Side-chain swaps in a minibinder against a DUF86 protein

The target is a DUF86 domain-containing protein, or one domain of it: MYSQRAMGRVEIIRKKIEFINNIVDEKGSVTEALEDEQNARAAILMHLTVIAEQFDKLLHSGELDILSNFEKEDIKGSYELRNFIAHDYEGIDFYIVEEVINERLPIIYNGAIEALK

The starting binder is: MSARFFWLLFRLRFKLRKIAKNKDLSFEEFLRKVREIALKSSDDDDDDIIRFLRSPEFVREMEKLFKRIKAA

Predicted starting complex, target first:
Amino acid sequence: MYSQRAMGRVEIIRKKIEFINNIVDEKGSVTEALEDEQNARAAILMHLTVIAEQFDKLLHSGELDILSNFEKEDIKGSYELRNFIAHDYEGIDFYIVEEVINERLPIIYNGAIEALK
Amino acid sequence: MSARFFWLLFRLRFKLRKIAKNKDLSFEEFLRKVREIALKSSDDDDDDIIRFLRSPEFVREMEKLFKRIKAA
Repeated sequence: MYSQRAMGRVEIIRKKIEFINNIVDEKGSVTEALEDEQNARAAILMHLTVIAEQFDKLLHSGELDILSNFEKEDIKGSYELRNFIAHDYEGIDFYIVEEVINERLPIIYNGAIEALK
Repeated sequence: MSARFFWLLFRLRFKLRKIAKNKDLSFEEFLRKVREIALKSSDDDDDDIIRFLRSPEFVREMEKLFKRIKAA
């Protein structure tokens, strides 16, 4: 039902969440992964940025049907997080990034899975 | 916790950096200031926001934040 381009963007969202989960598993916990400023933290933040950019592109291309698989607040919140990463990195509280990973990413992941069925 | 309240707390934490640096602030004073900021950012009579800001869940999240700031 969705366009090939819309499906491809949601595939990227799913894949980046899986990459974050793999990094967390490798480090042992979300806390430990985010404490690794040099490697795991940087990778996780980049994946979060890419996720937000896919949502932004879906919004600007008018793909509202596929976006209905996600909470509006998660779409907006992901982009707000991306803006802090890009423009106010020194102000980031990594405890709240940990809560995004623990509390919101699983819900976003399930939305991506549903969209891709 | 709802996505709405989750992202409310997310945004509040960035505004709280300046307040958190006040070493002599009690938890009660911290809570009052946080609630003022959250209500000021809400532009209508949002009873769900007011209820959340008074909830034990909100207090627990603010207590966690306060303790982390004091430990830093």

Every structure and binding effect described here is computed, not measured.

Is it good or bad for binding to swap the binder's Arg4 to His, Phe10 to Asn and Arg68 to Lys? Arg4 touches the target's Glu73, Phe10 rests on Leu81, Phe84 and Ile96, and Arg68 pairs with Asp93 and touches Tyr95. Very bad, by prediction, and the mutant cannot be placed reliably. Polar Asn probably suits that greasy patch poorly, though no swap is isolated. The starting design remains the parent, the best so far.

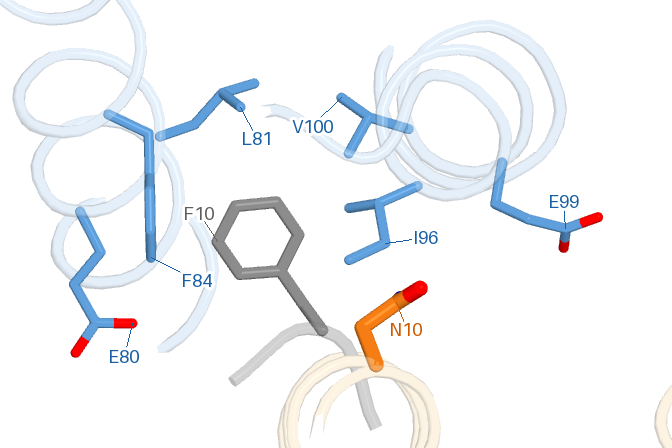
Phe10 to Asn near the target's Leu81, Phe84 and Ile96, with the old side chain gray, the new one orange and target residues blue. The close-ups each come from a single predicted structure, whose polar contacts are dashed; the text follows the consensus of the predictions, so the two can differ.

Do the binder swaps Phe10 to Asn and Phe14 to Tyr make a gain, a loss or neither? Phe14 neighbors Phe10 on the first helix and contacts the target's Phe84, Gly91 and Ile92. A predicted loss. Asn10 reaches only Ile96, while Tyr14 keeps Phe84 and hydrogen-bonds to Asp88. The new bond apparently cannot repay the lost packing.

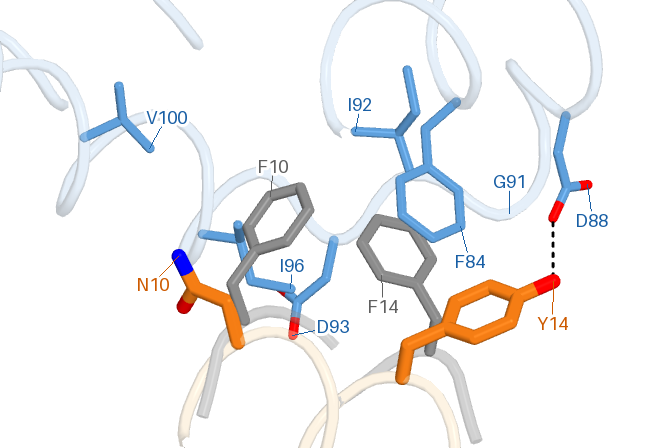
Phe14 to Tyr and Phe10 to Asn, with the target's Phe84, Asp88 and Ile96.

What happens when the binder's Arg13 goes to Gly, Arg17 to Glu and Arg68 to Asp? Arg13 lies against the target's Tyr95 and Ile96, Arg17 holds Asp88 and the Gly91 backbone, and Arg68 holds Asp93. Predicted binding is severely impaired, with no dependable pose. Two acids where arginines faced aspartates invite repulsion, and Gly may weaken the helix.

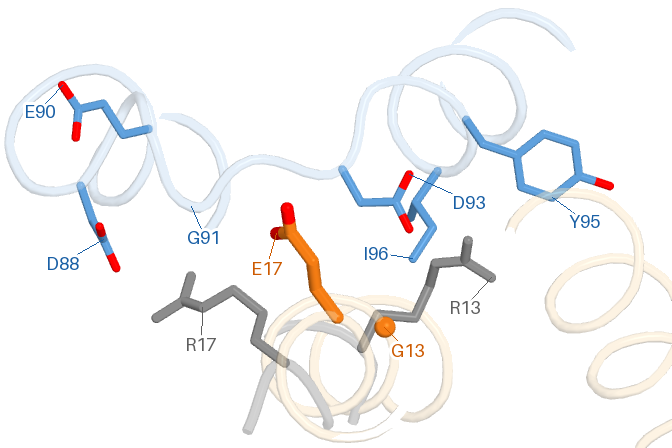
Arg13 to Gly and Arg17 to Glu, with the target's Asp88, Gly91, Tyr95 and Ile96.

Is binding impaired by the binder's Arg17 to Tyr alone, given the arginine's links to the target's Asp88 and Gly91? No, it is predicted to be preserved, and the parent stays. Tyr17 finds no lasting partner, which suggests that those links contribute little on balance.

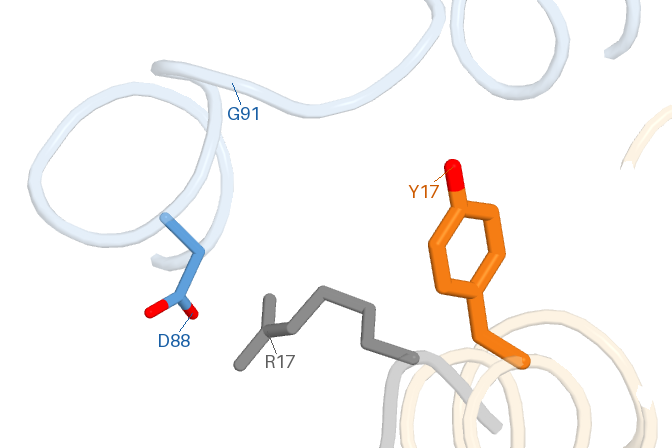
Arg17 to Tyr, with the target's Asp88 and Gly91.

Should Leu65 to Phe count as a gain? This residue, on the binder's fourth helix, only grazes the target's Asp93. Yes, it gains predicted binding and becomes the parent. Phe65 also just grazes Asp93, but the binder's Arg11 adds a salt bridge to Glu73, Phe14 reaches Asp93, and Arg13 leaves Tyr95. Perhaps the ring adjusts how the helices sit, since its own contact explains little.

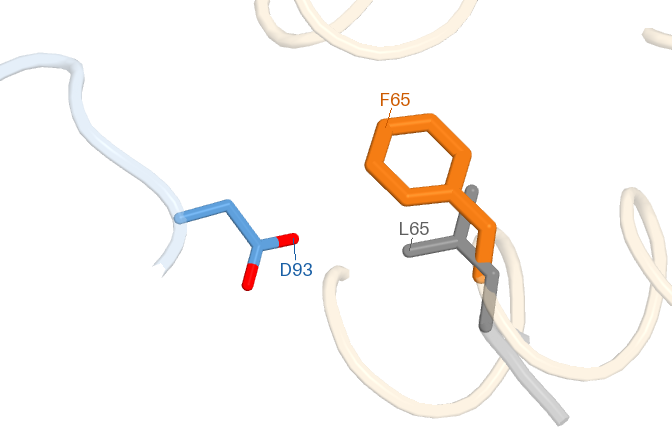
Leu65 to Phe, with the target's Asp93.

Are the binder swaps Ala3 to Asp, Phe10 to Ile and Arg11 to Glu good or bad? Ala3 touches the target's Glu71, Phe10 covers Leu81, Phe84, Ile96 and Val100, and Arg11 pairs with Glu73 and Glu80. Very bad, in the model. Asp3 bridges to Arg104 but crowds Glu71, Glu73 and Asp74, Glu11 faces Glu80, and Ile10 loses Leu81 and Phe84. Repulsion and thinner packing probably both contribute.

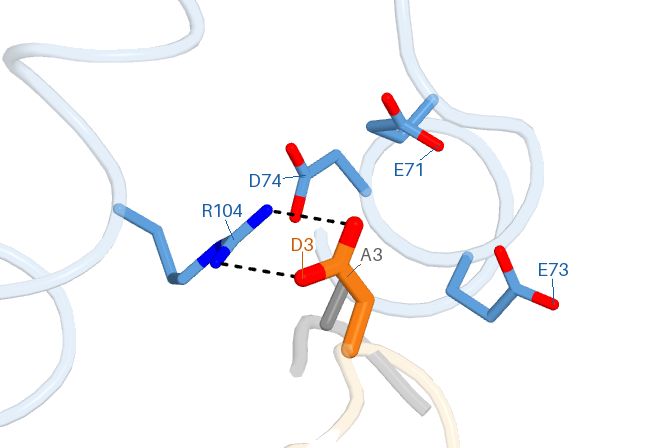
Ala3 to Asp, with the target's Glu71, Glu73, Asp74 and Arg104.

Is Asp43 to Gly, in a binder loop with no stable hold on the target, a gain, a loss or neutral? Neutral, by prediction, so it is not kept. Gly43 has no partner either, and the loop presumably tolerates the flexibility.

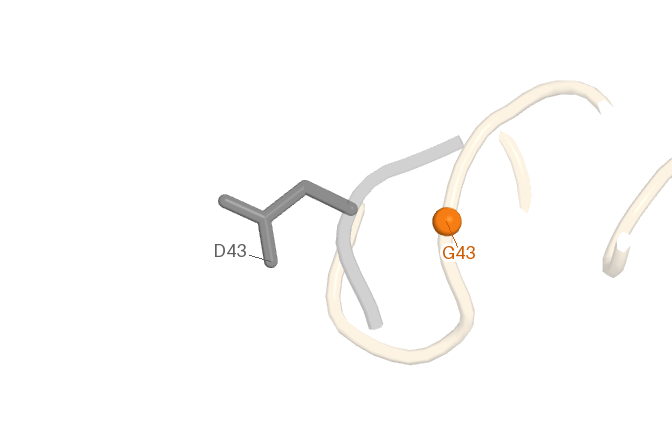
Asp43 to Gly, with no target residue near enough to draw.

What do the binder swaps Ala3 to Thr and Phe6 to Gln do? Ala3 meets the target's Glu71, and Phe6 nestles against Glu99, Val100, Glu103 and Arg104. They sharply impair modelled binding. Both new residues hydrogen-bond to Arg104, and Thr3 also to Glu71, but the packing at position 6 vanishes and the binder's Phe10 slips off Leu81 and Phe84. Exposed hydrogen bonds, which compete with water, seem a poor trade for a ring.

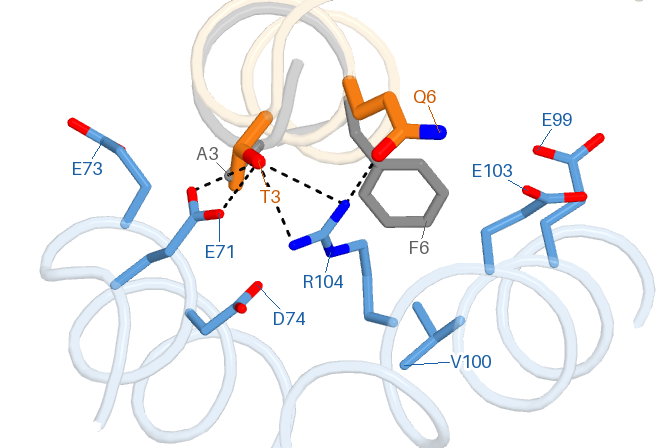
Ala3 to Thr and Phe6 to Gln, with the target's Glu71, Glu99, Val100, Glu103 and Arg104.

Is binding impaired by the binder's Asp24 to Ser, Val34 to Ala and Glu61 to Lys? The first two lie off the interface, while Glu61, on the fourth helix, sits near the target's Glu99. Not at all: predicted binding is enhanced, and all three enter the parent. Lys61 bridges to Glu99 and Glu103, while Ser24 and Ala34 make no steady contact. Turning repulsion into attraction is the likely cause, though it is not tested alone.

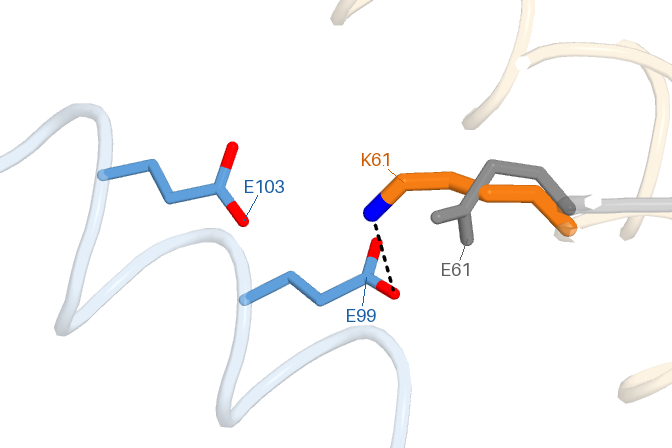
Glu61 to Lys, with the target's Glu99 and Glu103.

Should the binder's Met62 to Leu with Ile69 to Gln be considered a gain? Both sit on the fourth helix, where Met62 has no steady target partner and Ile69 brushes Asp93. Yes, a computed gain, and this mutant is the new parent. Those contacts stay as they were, but the binder's Lys61 now packs against Glu99 and Phe65 against Ile96. The helix may seat more snugly, even though its Glu57 nears the target's Glu103.

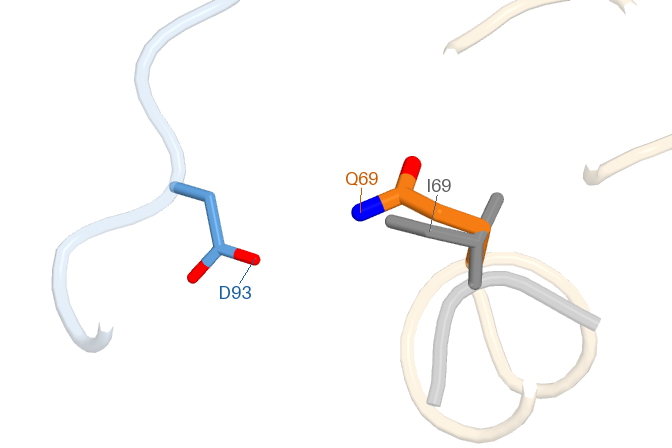
Ile69 to Gln, with the target's Asp93.

Good or bad: the binder's Arg13 to Val and Arg68 to Asn? Arg13 now touches the target's Ile96 and pairs with Glu99, while Arg68 engages Asp93 and Tyr95. Very bad for predicted binding. Val13 touches Asp93 and Ile96, Asn68 scarcely reaches Tyr95, and the binder's Phe65 shifts from Ile96 to Asp93 and Tyr95. Losing two salt bridges plausibly unseats this side of the interface.

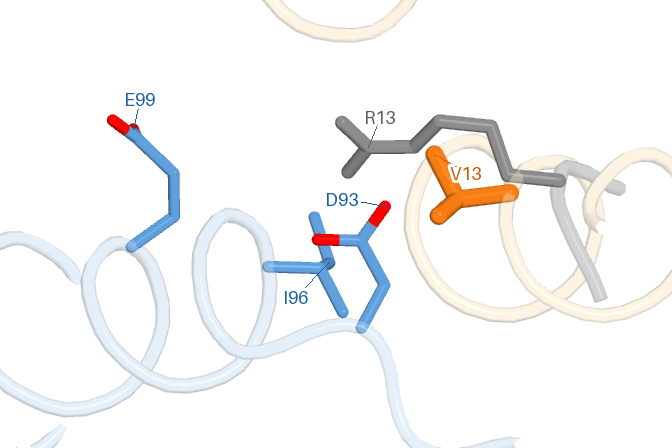
Arg13 to Val, with the target's Asp93, Ile96 and Glu99.

How would you label Ser26 to Thr, at a binder loop position away from the target: gain, loss or neutral? Neutral in the prediction, and the parent stands. Thr26 also stays clear, so its extra methyl probably has little to affect.

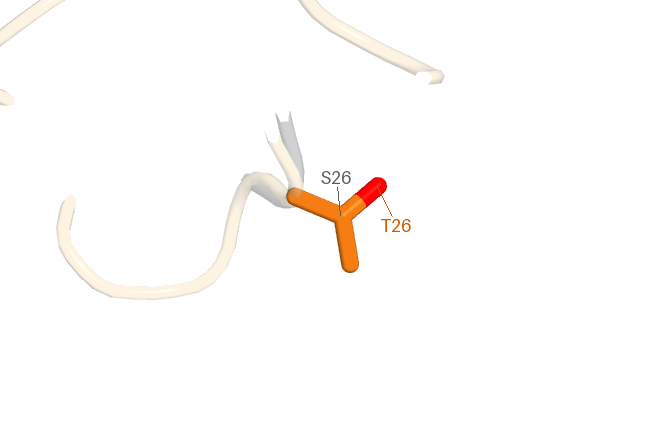
Ser26 to Thr, with no target residue in range.

What does Arg32 to Glu do, on the binder's second helix and without a target partner? It leaves predicted binding about unchanged and is not carried forward. Glu32 finds no partner either, suggesting that charge matters mainly where it faces the target.

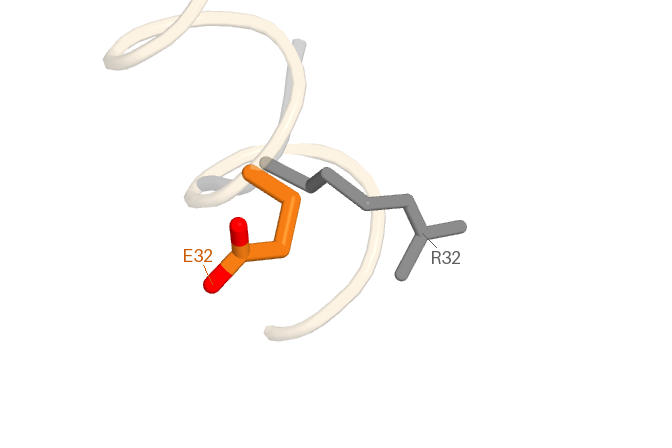
Arg32 to Glu, with no target residue close by.

Is binding impaired by the binder's Lys18 to Gly, Ser26 to Thr and Phe52 to Leu, none of which steadily touches the target? Yes, the model has it impaired. The new residues stay out of contact too, so the interface offers no explanation. Since Thr26 alone is neutral, Gly18 may loosen the first helix, or Leu52 may weaken the fold around the third.

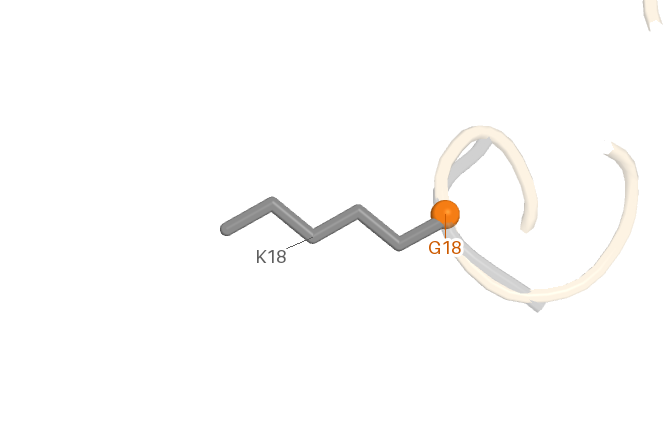
Lys18 to Gly, with no target residue near enough to show.

Should the binder's Phe10 to His with Arg17 to Tyr count as a gain? Phe10 spans the target's Leu81, Phe84, Ile96 and Val100, and Arg17 meets Asp88 and Gly91. No, it loses heavily in predicted binding. His10 retains only Ile96, and Tyr17 has no partner. As Tyr17 was neutral in an earlier parent, the smaller, more polar ring at position 10 is the likelier cause.

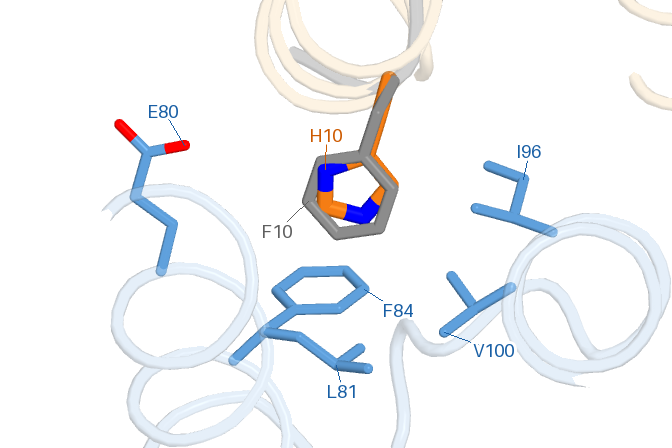
Phe10 to His, with the target's Leu81, Phe84, Ile96 and Val100.

Is it good or bad to swap the binder's Ala3 to Trp and Arg68 to Tyr? Ala3 sits against the target's Glu71, and Arg68 against Asp93 and Tyr95. Very bad, as computed, with no trustworthy pose. Trp may be too bulky here, and Tyr cannot form the salt bridge; either could be responsible.

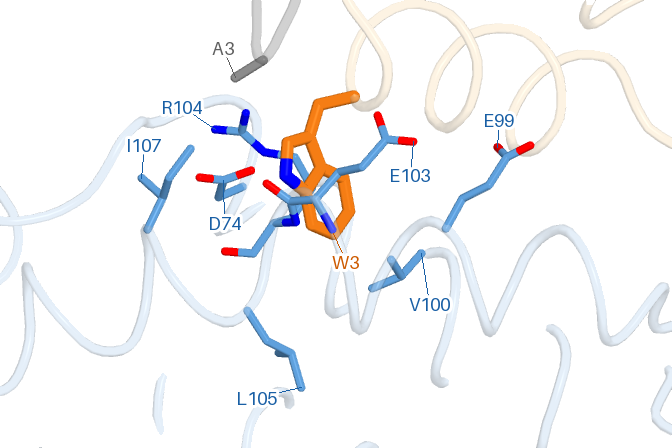
Ala3 to Trp, laid onto the parent's pose, with the target's Asp74, Val100, Glu103 and Arg104.

The best design overall carries Asp24 to Ser, Val34 to Ala, Glu61 to Lys, Met62 to Leu, Leu65 to Phe and Ile69 to Gln. It is predicted to bind far better than the start, with a confidently modelled interface: MSARFFWLLFRLRFKLRKIAKNKSLSFEEFLRKAREIALKSSDDDDDDIIRFLRSPEFVRKLEKFFKRQKAA

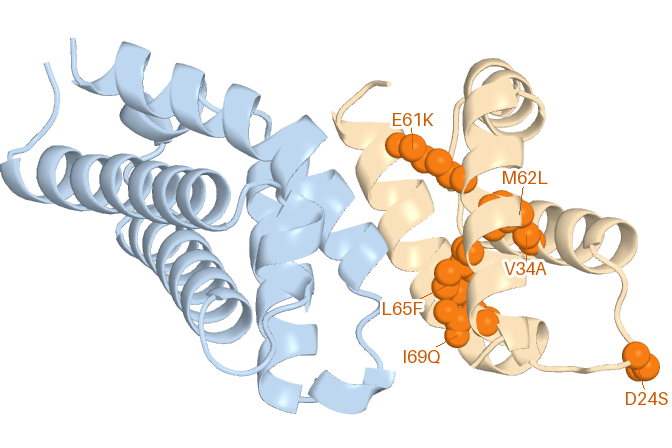
The final complex, with the target pale blue, the binder pale orange and side chains that differ from the start as orange spheres.

So what does this target want? The predictions favor large, nonpolar rings along the binder's first helix: Phe6 against the target's Val100 and its neighbors, Phe10 over Leu81, Phe84, Ile96 and Val100, and Phe14 on Phe84. The binder's Trp7, never swapped, packs between Glu73, Gly77 and Val100 and hydrogen-bonds to Asp74. Phe also suits binder position 65, ending up against Ile96.

Around these rings, the predictions favor long, positive side chains facing the target's acids: the binder's Arg11 at Glu80, Arg13 at Glu99, Lys61 at Glu103 and Arg68 at Asp93. Arg17 appears more dispensable, and Ala remains the safest choice at position 3. The predictions argue against acids facing acids, smaller or polar replacements for Phe6 and Phe10, and swaps that may loosen the binder's fold. Most of this evidence comes from combined swaps, so the overall pattern is firmer than the case for any single residue.